The starting design is an antibody Fv set against a helix and a neighbouring strand of phosphopantetheine adenylyltransferase from Williamsoniiplasma.

Target: MLEKQKIMFAGSFDPMHQGHLALIHRALKFFDQVVIVVTNNPEKTDQTDVDIRVQQIQTLIQNNPNIEIMINQNQLTIDFAQMHNLKFLLRGVRNIEDFSFEVEMAQANKILNPNIETIILISDAEDAKISSRFIQQIDKIRKK

Starting design: VH: QVQLLESGAVLARPGTSVKISCKASGFTLTKAIMHWVKQRPGQGLEWIGGNYAGNDLVMYDPKFQGRVTITADTSTSTVFMELSSLRSEDTAVYYCARSKRLSFAYWGQGTLVTVSS VL: DIQMTQSPSSLSASVGDRVTITCKASQDITYFLSWYQQKPEKAPKSLIYYASNLADGVPSRFSGSGSGTDYTLTISSLQPEDFATYYCLQSKTPPRTFGGGTKVEIK

Computed backbone of the complex, before any changes:
């Protein structure tokens, strides 16, 4: 019996942008489903209404059956994941600063719930700074 | 205070059109999704469609597609619903509603449309 | 389209009774369900959003629960002002669809 492997991608998504969508589609290369979890803090008054954020996500995912949307009403990410039997968390990193932060969060989450793993994907070039010198080094190696 | 004030009752003949207004106050129309709901006398609720004026998104229930047009005028904070080719089964109360947190949190008082020959 | 089957269609109960109303969706709606109360000649009023969250100003005797395809509205101790018709609404997939309604009558 094949069990569907799911990964949770949580955030405020205010709004979700193409960088987020790219991470989701890359995660679908390794997972059967991505569960988008829109974090909604009911005490915040300056965030876009969750209805609008959900509607915008629905437009971006175009009824893809492998992508689901859920709302997290101010629970800890790892508690939400456990409640919904989601064992993997998806994060994206653009640079070293992001990576340092995500490592700390992943370590904290692992202490809080050792059954939940964090999967970090490195953002596409459009979302990251790549020096022209580094690209030139790659070009040199490939031409040889 | 969020308020939704609908236009008054309408008596219409079959085959004509009706346009109902819903004036919103207490919030910015471009930051909300607005909906229209039909209720025939003694019957349940039916979703007609909705719009998000912030990006001009409009959605319709397929059974109303082609006969209903939902529009907004953000300068007057008003949403409109026009229903064409009226039939007797269009006799109903029509509500506008604002959604919040995935529910219709605020409702207009309803507009009675009566279609009679 | 997602069909919402609401039951019962009507019920009678005494003040103080526990009342339970159910909605069953034709497919998983992942908590995208809301509940409404409508009194005669009045607009509906929101009671519950996202399956289990109490709308502003709604008495705590109202509660929502459920998951997947099966959702429940409970009134823990029925009051005279609770006589009304109750509707569920799924908002997972357009078109948004209401249940058929449950008329609650007070004995």
């Amino acid at each position: 019996m094949l069990e569907k492997q799911k990964i949770m991608f949580a955030g405020s998504f205010d709004p979700m942008h193409q960088g987020h969508l790219a991470l989701i589609h890359r995660a679908l290369k390794f997972f059967d489903q991505v569960v988008i979890v829109v974090t909604n803090n009911p005490e915040k008054t300056d965030q876009t209404d969750v209805d609008i954020r959900v509607q915008q996500i629905q437009t971006l995912i175009q009824n893809n059956p492998n992508i689901e949307i859920m709302i997290n009403q101010n629970q800890l990410t790892i508690d939400f994941a456990q409640m919904h039997n989601l064992k993997f968390l998806l994060r994206g990193v653009r640079n070293i600063e992001d990576f340092s932060f995500e490592v700390e969060m992943a370590q904290a989450n692992k202490i809080l719930n050792p059954n939940i793993e964090t999967i970090i994907l490195i953002s596409d070039a459009e979302d990251a700074k790549i020096s022209s010198r580094f690209i030139q080094q790659i070009d040199k190696i490939r031409k040889k | 205070q969020v308020q939704l004030l609908e236009s008054g009752a309408v008596l219409a003949r079959p085959g004509t059109s009706v346009k109902i207004s819903c004036k919103a106050s207490g919030f910015t129309l471009t930051k909300a999704i607005m909906h229209w709901v039909k209720q025939r006398p003694g019957q349940g609720l039916e979703w007609i469609g909705g719009n998000y004026a912030g990006n001009d998104l409009v959605m319709y229930d397929p059974k109303f597609q082609g006969r209903v047009t939902i529009t907004a005028d953000t300068s007057t904070s008003t949403v409109f619903m026009e229903l064409s080719s009226l039939r007797s089964e269009d006799t109903a109360v029509y509500y506008c509603a604002r959604s919040k947190r995935l529910s219709f949190a605020y409702w207009g008082q309803g507009t009675l449309v009566t279609v009679s020959s | 389209d997602i069909q919402m089957t609401q039951s019962p269609s009507s019920l009678s109960a005494s003040v103080g009774d526990r009342v339970t109303i159910t909605c069953k969706a034709s497919q998983d709606i992942t908590y995208f369900l809301s509940w409404y109360q409508q009194k005669p000649e009045k607009a509906p009023k929101s009671l519950i959003y996202y399956a289990s969250n109490l709308a502003d100003g709604v008495p705590s005797r109202f509660s929502g629960s459920g998951s997947g395809t099966d959702y429940t509205l409970t009134i823990s101790s029925l009051q005279p002002e609770d006589f009304a018709t109750y509707y569920c609404l799924q908002s997972k997939t357009p078109p948004r669809t209401f249940g058929g309604g449950t008329k609650v009558e007070i004995k």

All structures and binding effects here, however plausible, are computed rather than measured. Binder residues are marked HC (heavy chain) or LC (light chain) and numbered sequentially along each chain; unmarked residues are the target's.

On the helix, HC CDR-H3 hydrogen-bonds to Asp51, while CDR-H1 and CDR-H2 cover Ile52 and Gln55. The light chain lies along the strand at Ile69, Met70 and Ile71. Each mutant is made from, and compared with, the best design so far.

## Mutant 1

LC Phe32, in CDR-L1, packs against Val54 and Ile69. Would you expect LC F32Y to destabilise the complex?

No, predicted stability stays about the same. The tyrosine keeps Ile69 and hydrogen-bonds to its backbone, but contact with Val54 and the LC Lys92 bond to Gln58 disappear. Gains and losses may cancel, and the starting design stays.

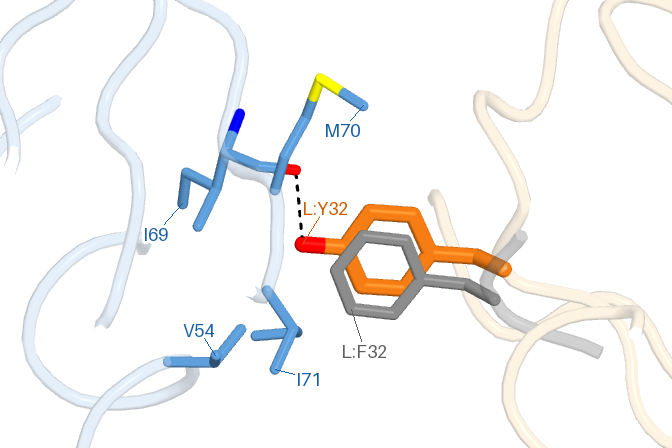
LC F32Y near Val54 and Ile69, with the old side chain gray, the new one orange and target residues blue. The close-ups each come from a single predicted structure, whose polar contacts are dashed; some don't hold up in repeat predictions, and the text doesn't count them.

## Mutant 2

LC Tyr31, in the same loop, rests on Met70 and His84. What is the expected binding outcome of LC Y31T?

Probably diminished binding. Threonine makes no steady contact, apparently too short to reach where the ring did. LC Tyr50 also loses its bond to the Ile71 backbone, and a new salt bridge between LC Arg96 and Asp51 does not compensate.

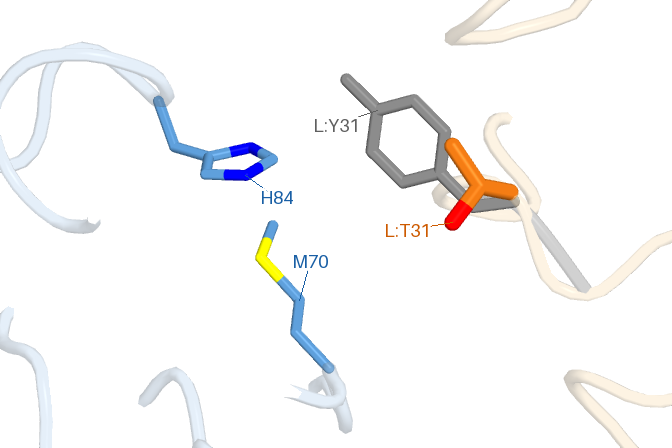
LC Y31T with Met70 and His84.

## Mutant 3

HC Leu102, in CDR-H3, packs against Asp51, Val54 and Ile71, and its backbone hydrogen-bonds to Asp51. How does HC L102F look for binding?

Poor: predicted binding deteriorates. Phenylalanine touches the same residues but loses the backbone bond, and LC Phe32 leaves Val54. The larger ring may fit awkwardly between helix and strand.

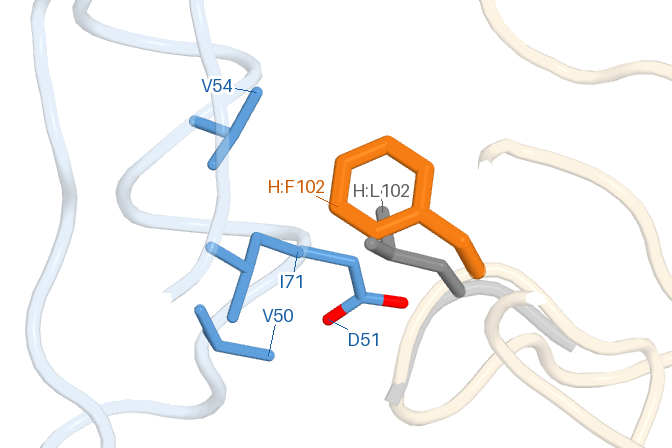
HC L102F among Val50, Asp51, Val54 and Ile71.

## Mutant 4

HC Met59, in CDR-H2, leans on Gln55. What, if anything, would you expect HC M59N to do to binding strength?

It is predicted to strengthen it. Asparagine only grazes Gln55, while LC Thr30 gains a hydrogen bond to the Ile69 backbone and HC Leu102 loses Val54. The local contacts do not explain the improvement, but this becomes the best design so far.

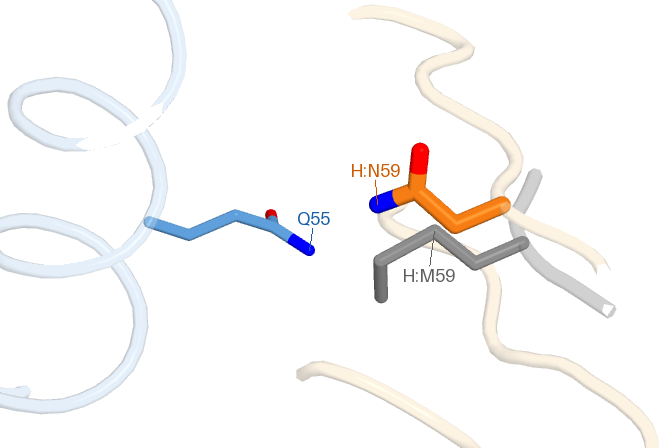
HC M59N beside Gln55.

## Mutant 5

HC Arg101, in CDR-H3, bonds to Asp51 through its backbone, and LC Phe32 now covers Val54, Ile69 and Ile71. Would HC R101K + LC F32L be a gain or a loss for binding?

A predicted loss. The lysine keeps the backbone bond, but the leucine hardly reaches Ile69 and Ile71, and LC Tyr31 leaves Met70. Thinner cover of this hydrophobic patch is a plausible cause, though the replacements are not tested separately.

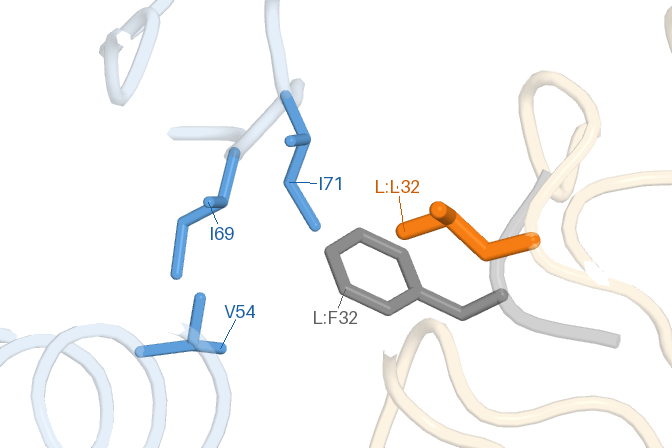
LC F32L facing Val54, Ile69 and Ile71.

## Mutant 6

HC Arg101 still holds Asp51 by its backbone. Would you expect HC R101T to destabilise the complex?

No, stability likely stays the same. Threonine makes the same backbone bond, although LC Thr30 loses its bond to Ile69. The arginine side chain seems to contribute little despite the nearby acid. With no clear gain, the replacement is not kept.

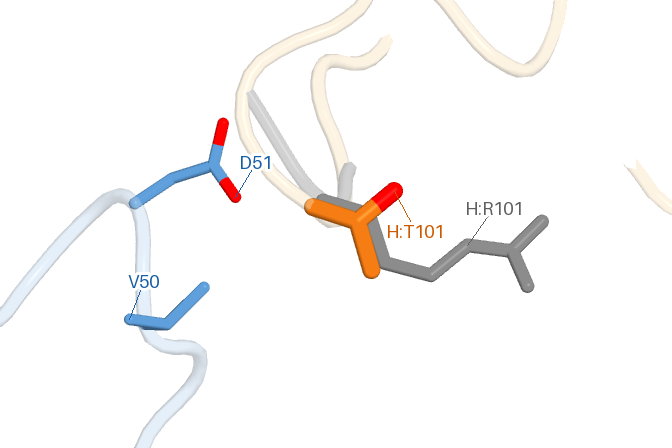
HC R101T near Val50 and Asp51.

## Mutant 7

HC Ile33, in CDR-H1, sits against Asp51, Ile52 and Gln55. What is the expected binding outcome of HC I33W?

Probably improved binding. Tryptophan lies across Ile52, Gln55 and Gln56, and both HC His35 and HC Ser99 gain hydrogen bonds to Gln55. The broad indole may cover the helix better and settle Gln55 among polar partners, outweighing the lost contact of HC Leu102 with Ile71 and of HC Arg101 with Asp51. This is now the best design so far, and it retains HC Asn59.

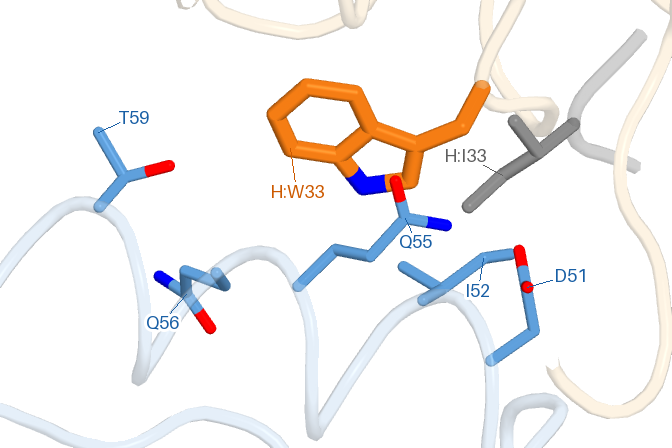
HC I33W with Asp51, Ile52, Gln55, Gln56 and Thr59.

## Mutant 8

HC Trp33 covers Ile52, Gln55 and Gln56, while HC Ser99, in CDR-H3, hydrogen-bonds to Asp51 and Gln55. How does HC W33I + HC S99Q look for binding?

Poor, with weaker binding predicted. Isoleucine resumes its earlier contacts, and the glutamine bonds to Asp51 but not Gln55, which also loses HC His35. A salt bridge from HC Lys100 to Asp49 does not rescue it. Undoing the tryptophan could account for the decline, leaving the glutamine's own effect unknown.

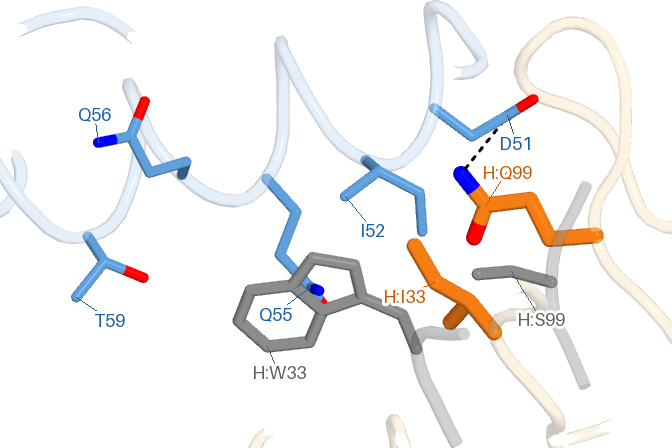
HC W33I + HC S99Q around Asp51, Ile52 and Gln55.

## Mutant 9

LC Arg96, in CDR-L3, now hydrogen-bonds to Gln55. What might LC R96Q do to binding strength?

Probably very little. Glutamine scarcely meets Gln55, but HC Trp33 gains a bond to the Ile52 backbone and LC Phe32 packs against Val54. The arginine's bond appears dispensable or compensated, and the best design so far stands.

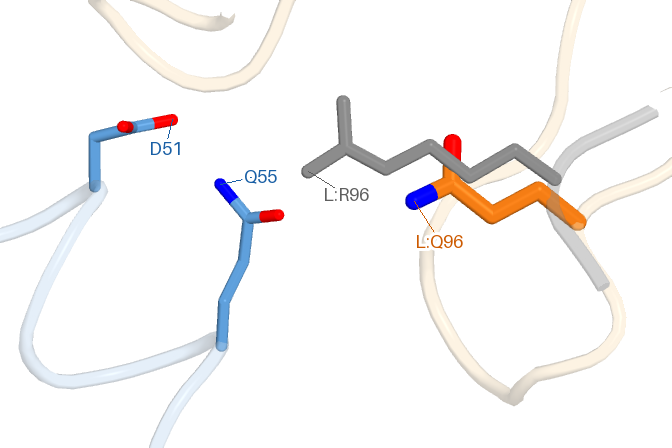
LC R96Q near Asp51 and Gln55.

## Mutant 10

HC Trp33 spans Ile52, Gln55 and Gln56, and HC Leu102 contacts Asp51 and Val54. Would HC W33Q + HC L102I be a gain or a loss for binding?

A large predicted loss. The glutamine touches Ile52 and bonds to Gln55, but HC His35 and HC Ser99 no longer bond there. The isoleucine keeps the Asp51 backbone bond and trades Val54 for Ile71. Losing the indole and moving the aliphatic branch point could both hurt; their shares cannot be separated.

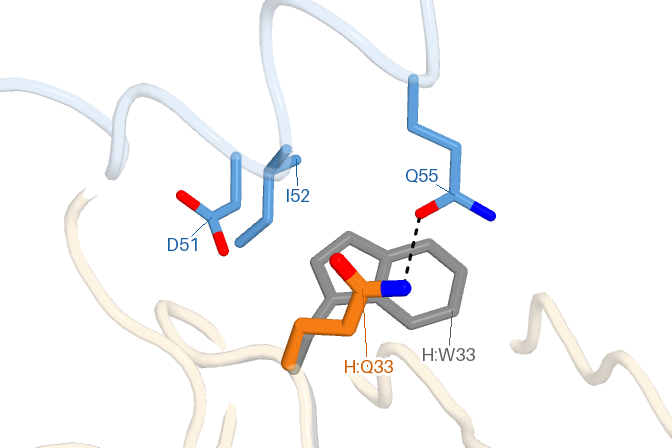
HC W33Q with Asp51, Ile52 and Gln55, the old binder overlaid on the new pose.

## Mutant 11

HC Leu102 lies against Val54 and Asp51, bonding to the latter through its backbone. Would you expect HC L102E to destabilise the complex?

Yes, and the predicted effect is large. The mutant has no reliable pose, so its contacts cannot be read. A carboxylate would presumably be unwelcome beside both a hydrophobic surface and the negative charge of Asp51.

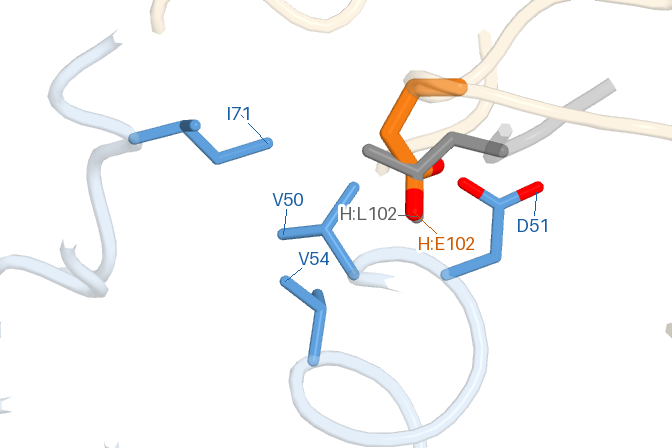
HC L102E with Val50, Asp51, Val54 and Ile71.

## Mutant 12

In the best design so far, HC Asn59 hydrogen-bonds to Thr59 of the target. What is the expected binding outcome of HC N59F?

Probably much diminished binding. Here too the placement of the binder is uncertain. Phenylalanine cannot make that side-chain bond, and its rigid ring may be hard to accommodate, but there are no dependable contacts to confirm this.

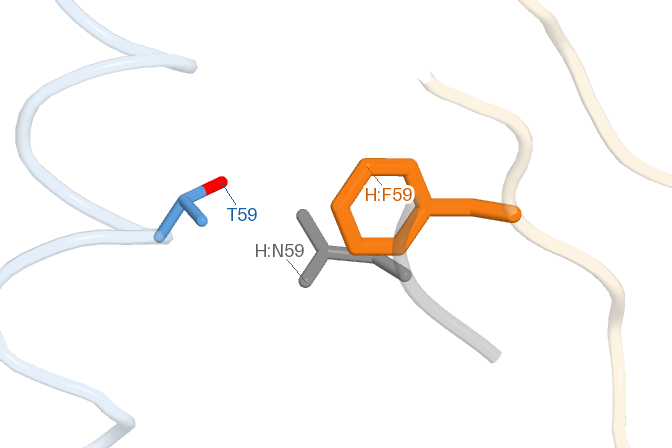
HC N59F beside the target's Thr59.

## Mutant 13

HC Asn59 bonds to Thr59, while HC Ser103, in CDR-H3, only brushes Asp51. How does HC N59M + HC S103Q look for binding?

Promising: predicted binding improves. The restored methionine now packs on Thr59, as does HC Trp33, while the glutamine remains marginal to Asp51. HC Arg101 gains a backbone bond to Asp49, and HC Leu102 exchanges Val54 for Val50. Methionine may suit the arrangement around the tryptophan better than the original one, but neither replacement can be credited alone. Both enter the best design so far.

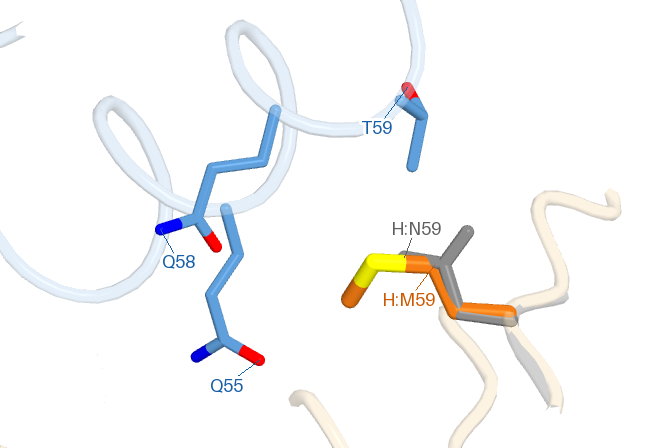
HC N59M with Gln55, Gln58 and Thr59.

## Mutant 14

HC Leu102 now packs against Val50, Asp51 and Ile71, and LC Arg96 bonds to Gln55. What would you expect HC L102D + LC R96K to do to binding strength?

Probably weaken it greatly. The aspartate keeps the backbone bond to Asp51 but loses the packing and brings like charges together, while the lysine hardly touches Gln55. Given the earlier HC L102E and LC R96Q results, the acid is the likelier cause, though it is not isolated here.

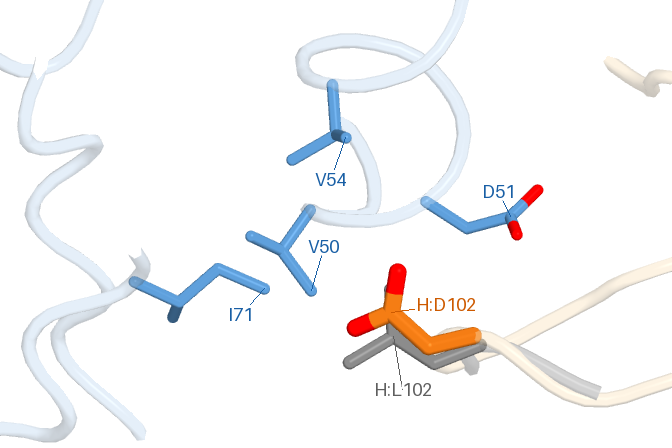
HC L102D among Val50, Asp51, Val54 and Ile71.

## Mutant 15

HC Trp33 now rests on Ile52, Gln55 and Thr59. Would HC W33V be a gain or a loss for binding?

A large loss is predicted. Valine keeps Ile52 and Gln55 but falls short of Thr59, which HC Met59 also leaves. The bonds from HC His35 and HC Ser99 to Gln55 vanish, again suggesting that the indole supports its neighbours' contacts.

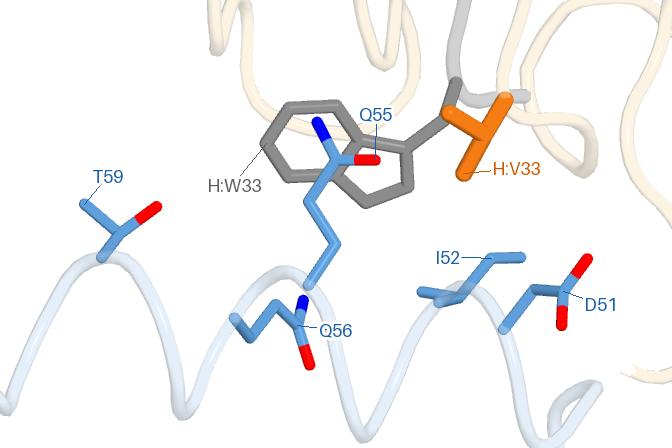
HC W33V with Ile52, Gln55 and Thr59.

## What the target wants

The best design overall is mutant 13, with a confidently modelled interface and far better predicted binding than the start. It carries HC I33W + HC S103Q, with HC position 59 back at methionine.

Final design: VH: QVQLLESGAVLARPGTSVKISCKASGFTLTKAWMHWVKQRPGQGLEWIGGNYAGNDLVMYDPKFQGRVTITADTSTSTVFMELSSLRSEDTAVYYCARSKRLQFAYWGQGTLVTVSS VL: DIQMTQSPSSLSASVGDRVTITCKASQDITYFLSWYQQKPEKAPKSLIYYASNLADGVPSRFSGSGSGTDYTLTISSLQPEDFATYYCLQSKTPPRTFGGGTKVEIK

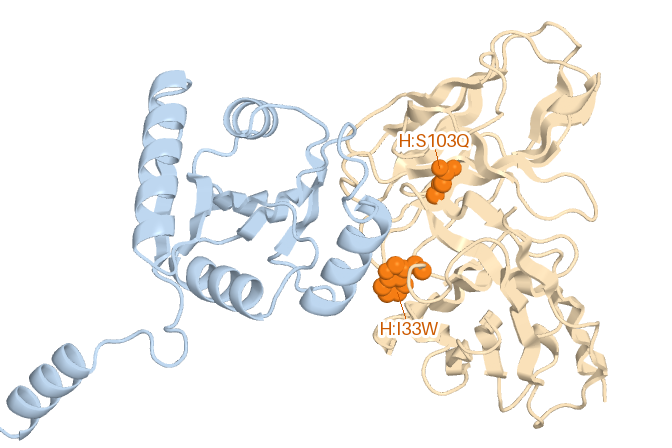
The whole final complex, with the target pale blue, the binder pale orange and side chains that differ from the start as orange spheres.

The predictions favor tryptophan at HC 33, lying along the helix while HC His35 and HC Ser99 hydrogen-bond to Gln55. They favor leucine at HC 102, packed by Val50 and Ile71 with its backbone bonded to Asp51. On the strand side, they favor aromatic rings at LC 31 and LC 32.

HC 59 accommodates asparagine or methionine, depending on context, while HC 101 and LC 96 each tolerate a neutral polar replacement for arginine. The models argue against smaller side chains at HC 33, phenylalanine at HC 59 or HC 102, and especially an acid at HC 102, next to Asp51.